Side-chain replacements in a minibinder against a PemK/MazF family toxin

The target was a type II toxin-antitoxin system PemK/MazF family toxin: MNLNRWDVVFVPADEKDTGGHPAVVLSPPDILADPKQSRVNVLVGTKKQPAETVKTHQVVLNGADGLEFMTLLNCALVYQVRKASVLRLAGVVSHARRGAIAVRLRAALGLG

The starting design was a 69-residue minibinder: MTLEEQAAELVEQMDNPPDLIEKGKIFVKAQKVEAEENGEFQGLFAQQTEQSIFNAFMEVAGLLEEEES

Backbone model:
């Protein structure tokens, strides 16, 4: 599968998670293109329940980003996953949301 | 290669202040605390090491700096 930064994909949270969780690809193009690099960095999300509030470290993804359900993307937790573990490509983070994600990433990294 | 040596190589490429190594160490600790509180992803977190978390910090920090410059 060809991965690009800002792609919205599904990755398994564990071996039992056959449908996977939404995730946003962060790794730079040279890591994504290199067949010797088996892993990529992602932010992960969970389905948003109607009663949940959006926390300061979260961004909402939805149909504009290729997801069939509202998703709380956790911008404070960066996970490394195997490229081969990516289940499918759902879409691409809309341009309008990339700035909000970057702001939250800067805060999480202390770059602020 | 140690975490500090890897961070120094990235700092040389970025024209950034020398405290980036310290911020990366703080991020590693913060990731551990947050991941322990997020049970849905404990399987993914169990596969992470301090080195892989620090490398992710450096990759993302470099990415954010490029987009701001």
């Amino acid at each position: 599968m060809n991965l690009n930064r800002w792609d919205v994909v599904f990755v398994p949270a564990d071996e039992k998670d056959t449908g996977g969780h939404p995730a946003v690809v962060l790794s730079p193009p040279d890591i994504l293109a290199d067949p010797k690099q088996s892993r990529v960095n992602v932010l992960v999300g969970t389905k948003k329940q109607p009663a949940e509030t959006v926390k300061t470290h979260q961004v909402v993804l939805n149909g504009a980003d290729g997801l069939e359900f509202m998703t709380l993307l956790n911008c404070a937790l960066v996970y490394q996953v195997r490229k081969a573990s990516v289940l499918r490509l759902a879409g691409v983070v809309s341009h309008a949301r990339r700035g909000a994600i970057a702001v939250r990433l800067r805060a999480a990294l202390g770059l602020g | 290669m140690t975490l500090e040596e890897q961070a120094a190589e990235l700092v040389e490429q970025m024209d950034n202040p020398p405290d980036l190594i310290e911020k990366g160490k703080i991020f590693v600790k913060a990731q551990k605390v947050e991941a322990e509180e997020n049970g849905e992803f404990q399987g993914l977190f169990a596969q992470q090491t301090e080195q892989s978390i620090f490398n992710a910090f450096m990759e993302v920090a470099g990415l954010l700096e490029e987009e701001e410059s």

The site combined a hydrophobic helical surface around target Leu105 and Leu109 with strands and loops bearing Asn41, Leu77 and Tyr79. The binder met it with its second, third and fourth helices and one loop. All structures and outcomes described here were computed, and none rests on a binding measurement.

The first variant, Ala8→Lys with Gln48→Arg, gave a large predicted gain over the start. Binder Gln48 had lain against target Tyr79 and Gln80, hydrogen-bonding to the latter's backbone. The longer arginine stayed against Gln80 but bonded to target Asn41 and the Val78 backbone. Position 8 made no steady contact, so arginine was the likelier cause, though it was not tested alone. This variant became the current lead.

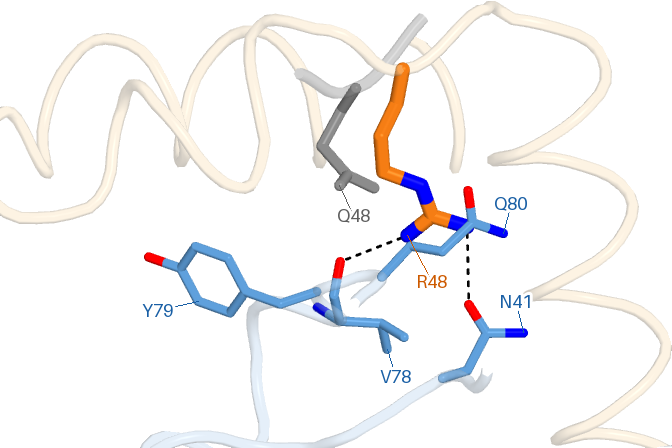
Binder Gln48→Arg, with the old side chain gray, the new one orange, and target Asn41, Val78, Tyr79 and Gln80 blue. Each close-up shows one of several predicted models, with close polar atoms joined by dashes; a bond that most other predictions lack is treated as absent in the text.

With Arg48→Val and Glu59→Leu, predicted affinity fell sharply. In the current lead, both binder residues hydrogen-bonded to target Asn41, and Glu59 also to target Ser27. Hydrocarbon side chains cannot make these bonds, which may explain why no reliable complex was modelled.

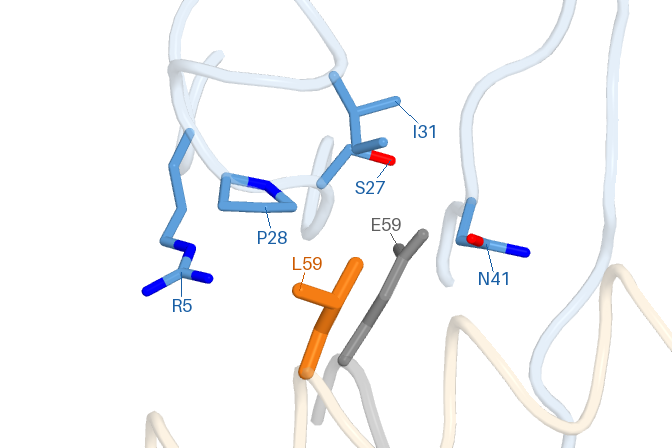
Binder Glu59→Leu near target Ser27, Pro28 and Asn41.

Glu34→Gln with Glu40→Lys outperformed the current lead in silico, and both were kept. Binder residue 34 rested on target Leu77 before and after, while residue 40 still only grazed target Ala13, His21 and Thr46. The pair made the binder less negative, but the contacts did not explain the gain.

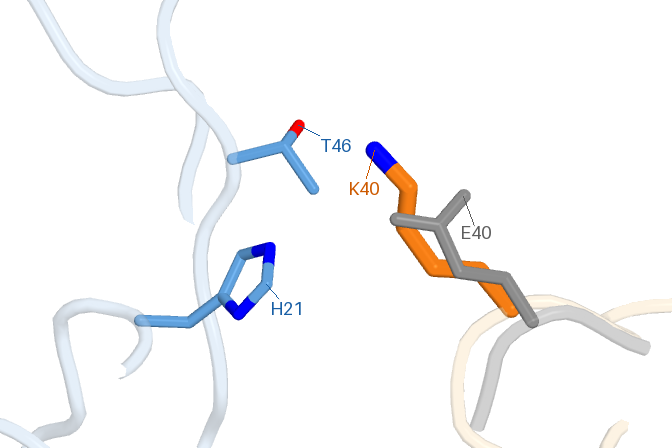
Binder Glu40→Lys near target His21 and Thr46.

The variant carrying Gln31→Phe and Leu63→Ile was far inferior by the score and could not be placed with confidence. Binder Gln31 had hydrogen-bonded to the backbone of target Ala76 and Val78, which a phenyl ring cannot do. Binder Leu63 had fitted against target Arg5, Trp6 and Leu26, where isoleucine's different branching may have been unsuitable.

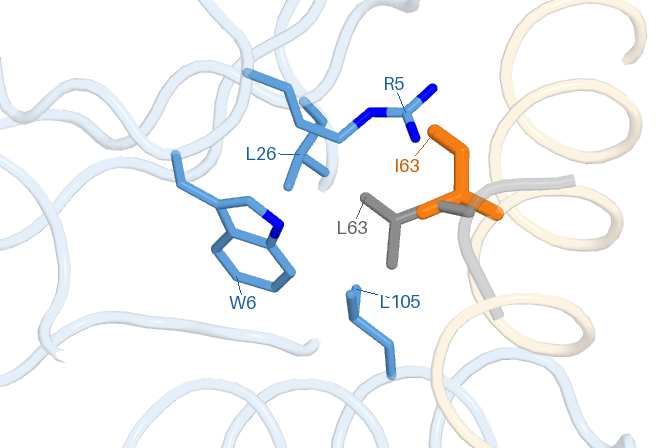
Binder Leu63→Ile near target Arg5, Trp6 and Leu26.

Phe41→Tyr with Arg48→Ile brought a large predicted loss, leaving the binding mode uncertain. Phe41, in a binder loop, had nestled among target Ala13, His21, Val44, Thr46 and Tyr79, perhaps with little room for a hydroxyl. However, losing the hydrogen bonds of Arg48 might alone have accounted for the result.

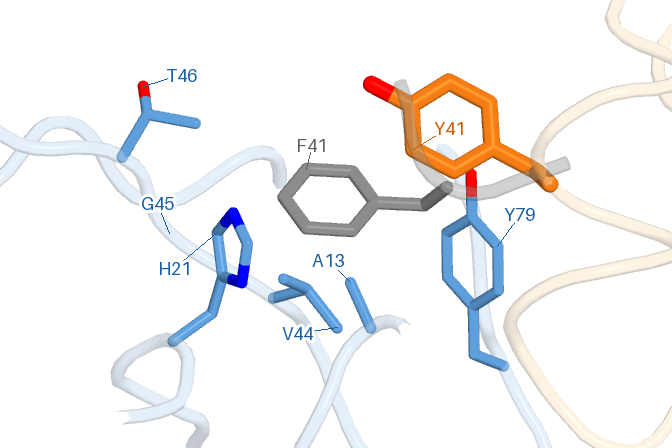
Binder Phe41→Tyr among target Ala13, His21, Val44, Thr46 and Tyr79.

Leu3→Ser with Leu44→Gln underperformed in silico. Position 3 made no lasting contact, whereas Leu44, in the binder's third helix, touched target Ala13, Tyr79 and Val81. Glutamine added hydrogen bonds to target Ser85 and nearby backbone but gave up Tyr79. Polar groups must shed water to bond at an interface, so the new bonds may not have repaid the lost packing.

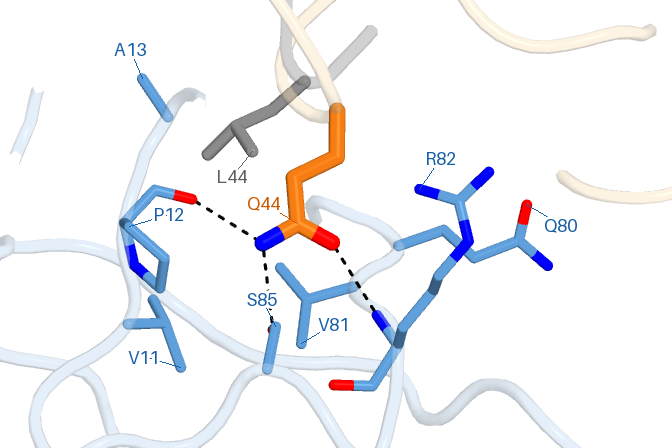
Binder Leu44→Gln near target Pro12, Ala13, Val81, Arg82 and Ser85.

With Glu67→Ala and Glu68→Arg, near the binder's C terminus, predicted affinity fell. Alanine lost the glutamate's hydrogen bond and packing with target Trp6. At position 68, a salt bridge to target Arg106 gave way to two neighbouring positive charges. Either change could have been costly.

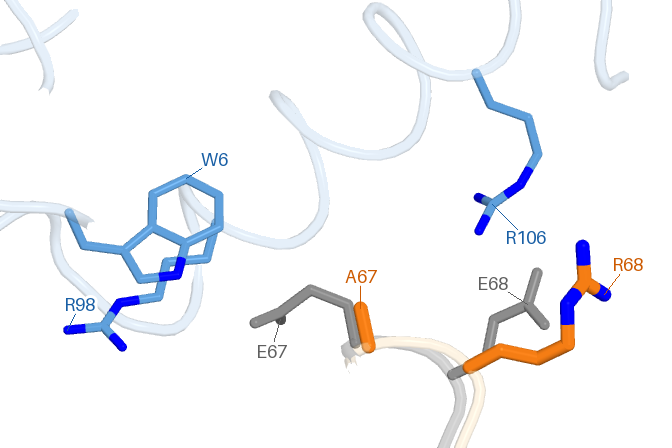
Binder Glu67→Ala and Glu68→Arg with target Trp6, Arg98 and Arg106.

Phe41→Gln with Leu64→Phe caused a large predicted loss and yielded no dependable complex. Glutamine removed the binder's ring from beside target His21 and Tyr79. Leu64, in the binder's fourth helix, had lain against target Ala102, Leu105 and Arg106, where phenylalanine may have been too bulky.

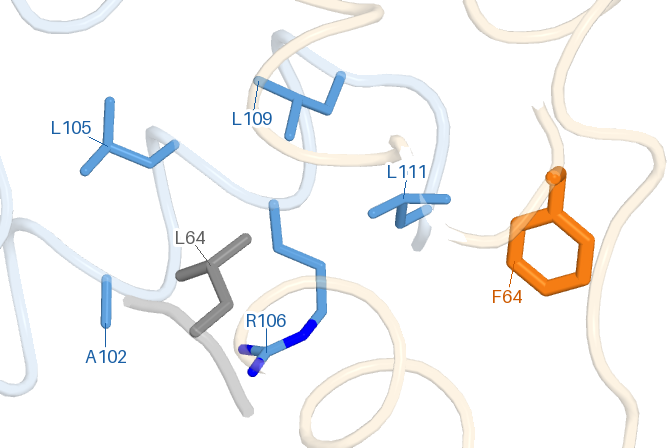
Binder Leu64→Phe, laid onto the earlier design's pose, near target Ala102, Leu105 and Arg106.

Asp15→Glu with Gly43→Glu was superior by the score and became the current lead. Position 15 had no steady partner. Binder Gly43 had only brushed target Ala13, whereas glutamate lay against target Asp14 despite their like charges, and binder Lys40 settled onto target Thr46. The added packing, or a third helix steadied by replacing flexible glycine, may have outweighed the repulsion.

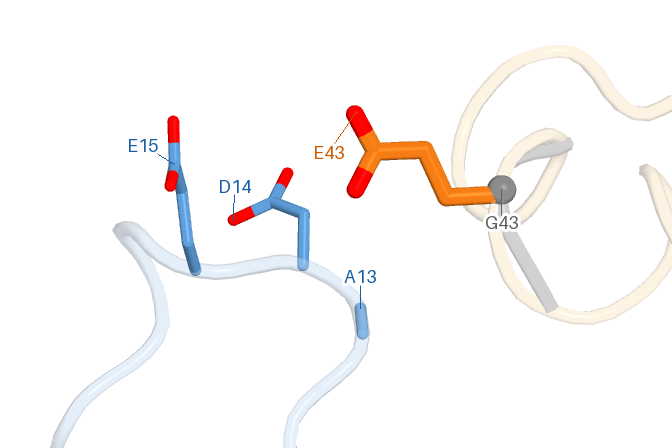
Binder Gly43→Glu near target Ala13, Asp14 and Glu15.

Ala30→Tyr with Glu50→Asp underperformed badly in silico. Neither original residue had a steady target contact, and aspartate gained none. The tyrosine reached from the second helix to target Ala76, while nearby binder Phe27 lost target Ala108, suggesting that the added ring disturbed its neighbour.

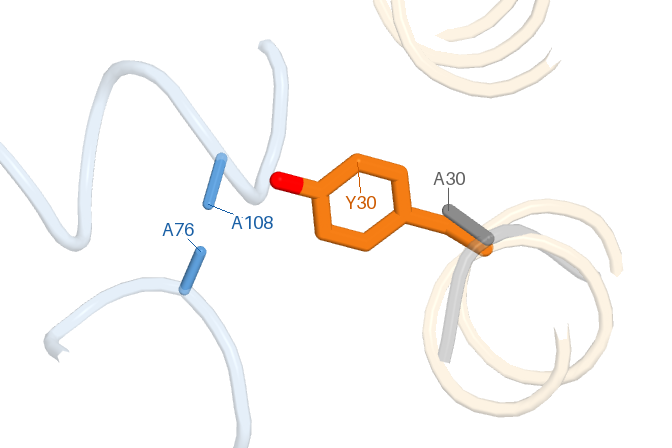
Binder Ala30→Tyr near target Ala76 and Ala108.

When Ala30→Tyr was paired with Ala46→Lys, predicted affinity again fell steeply. Position 46 made no persistent contact before or after. The tyrosine touched target Ala76 and Ala108, and binder Phe27 once more lost Ala108. The shared tyrosine was thus the likeliest cause of both losses, although it was never tried alone.

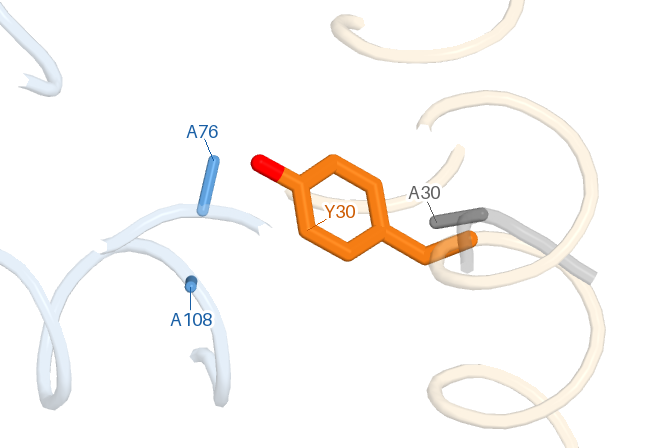
Binder Ala30→Tyr beside target Ala76 and Ala108.

Ala56→Ile with Leu63→Ala was far inferior by the score, and its placement was unreliable. Binder Ala56 had only skimmed target Asn41 and Val78, where a larger residue might have crowded the interface. Alanine at position 63 was probably too short to preserve the leucine's contacts with target Arg5, Trp6 and Leu26.

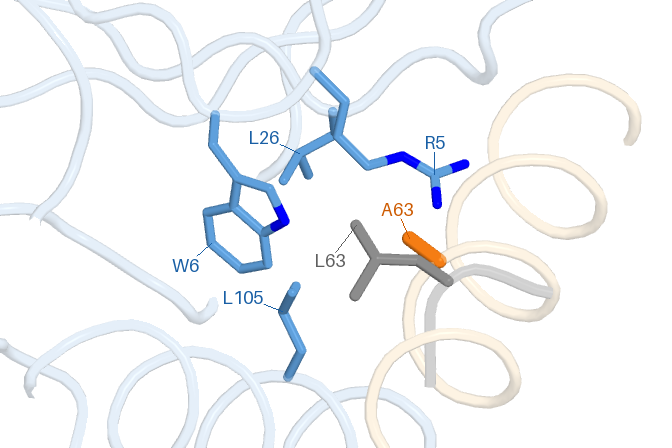
Binder Leu63→Ala near target Arg5, Trp6, Leu26 and Leu105.

Leu44→Val with Glu67→Ile gave a predicted loss. The shorter valine left target Ala13 and Tyr79 and merely grazed Gln80, while binder Lys40 and Phe41 lost target Thr46. Isoleucine still rested on target Trp6 but could not hydrogen-bond to it. Both reduced reach and the missing bond may have mattered.

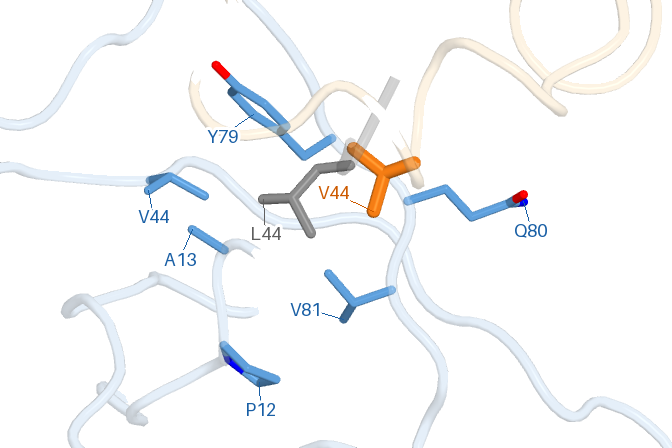
Binder Leu44→Val near target Ala13, Tyr79 and Gln80.

With Phe27→Gln and Glu43→Leu, predicted affinity fell greatly, and no convincing arrangement emerged. Binder Phe27 had covered target Ala108 and Leu109, a nonpolar patch that glutamine would probably suit poorly. Binder Glu43 had lain against target Asp14, and the effect of replacing it could not be separated.

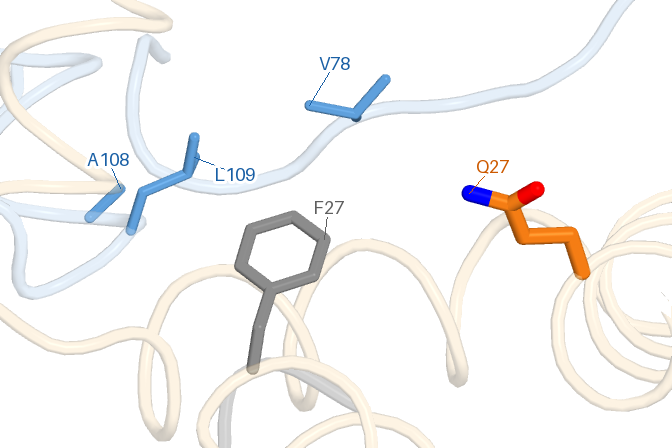
Binder Phe27→Gln, laid onto the earlier design's pose, near target Val78, Ala108 and Leu109.

Leu64→Gln with Glu68→Gln strongly underperformed in silico, leaving the binder's position in doubt. The first replacement put a polar amide where leucine had met target Ala102, Leu105 and Arg106. The second removed the charge that paired with Arg106. Together they may have loosened the end of the fourth helix.

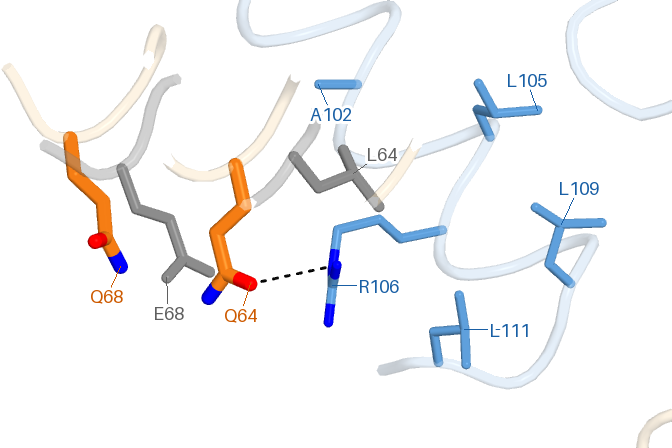
Binder Leu64→Gln and Glu68→Gln near target Ala102, Leu105 and Arg106.

Leu20→Val with Glu59→Met produced a large predicted loss and no trustworthy model of the complex. Binder Leu20 had scarcely reached target Leu111, whereas binder Glu59 hydrogen-bonded to target Ser27 and Asn41. Like leucine earlier, methionine lacked the carboxylate for those bonds, making it the more plausible cause.

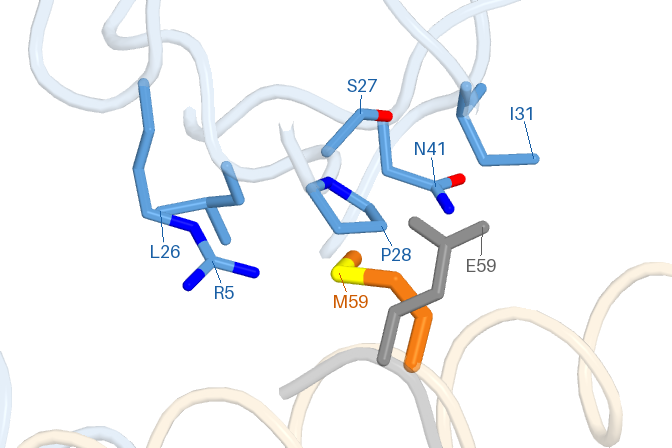
Binder Glu59→Met near target Ser27, Pro28 and Asn41.

Leu44→Asn with Arg48→Tyr was much inferior by the score. Asparagine lost target Tyr79 and kept only a glancing contact with Ala13. Tyrosine stayed against target Gln80 but lacked the arginine's bonds to target Asn41 and the Val78 backbone, suggesting that bulk alone was insufficient at position 48.

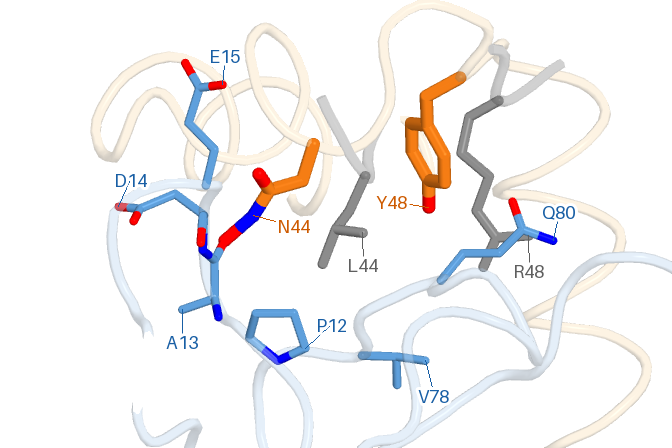
Binder Leu44→Asn and Arg48→Tyr, with the old binder laid onto the new pose, near target Ala13, Val78 and Gln80.

The best design overall carried Ala8→Lys, Asp15→Glu, Glu34→Gln, Glu40→Lys, Gly43→Glu and Gln48→Arg. It was far superior to the start by the score, with a confidently predicted interface.

Its sequence was: MTLEEQAKELVEQMENPPDLIEKGKIFVKAQKVQAEENGKFQELFAQRTEQSIFNAFMEVAGLLEEEES

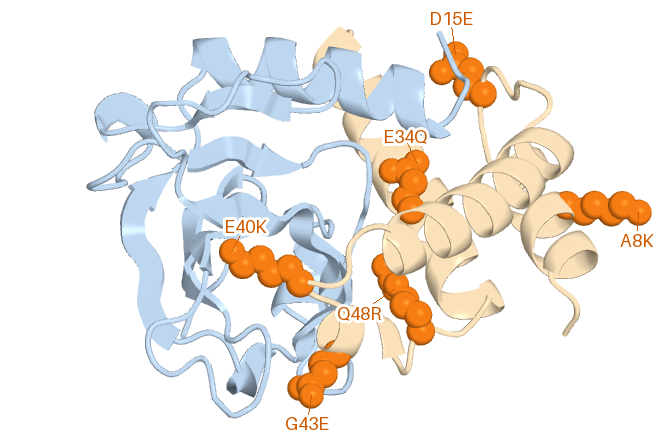
The whole final complex, with the target pale blue, the binder pale orange and the side chains that differ from the start as orange spheres.

The predictions favored a broad hydrophobic contact: binder Phe27 on target Ala108 and Leu109, binder Phe41 and Leu44 around target Ala13 and Tyr79, binder Leu63 against target Trp6 and Leu26, and binder Leu64 against target Leu105. Binder Phe45, Phe57 and Val60 extended this surface but were never varied.

They also favored specific polar partners. These were arginine at binder position 48 and glutamate at 59, both bonded to target Asn41, glutamine at 31 for the backbone of target Ala76 and Val78, and glutamates at 67 and 68 for target Trp6 and Arg106. Glutamate at 43 was acceptable despite a nearby like charge.

Because replacements came in pairs, each preference remained an inference. The predictions argued against tyrosine at binder position 30, against making the hydrophobic anchors polar or changing their shape, against positive charge beside target Arg106, and against trading hydrogen-bonding side chains for nonpolar ones.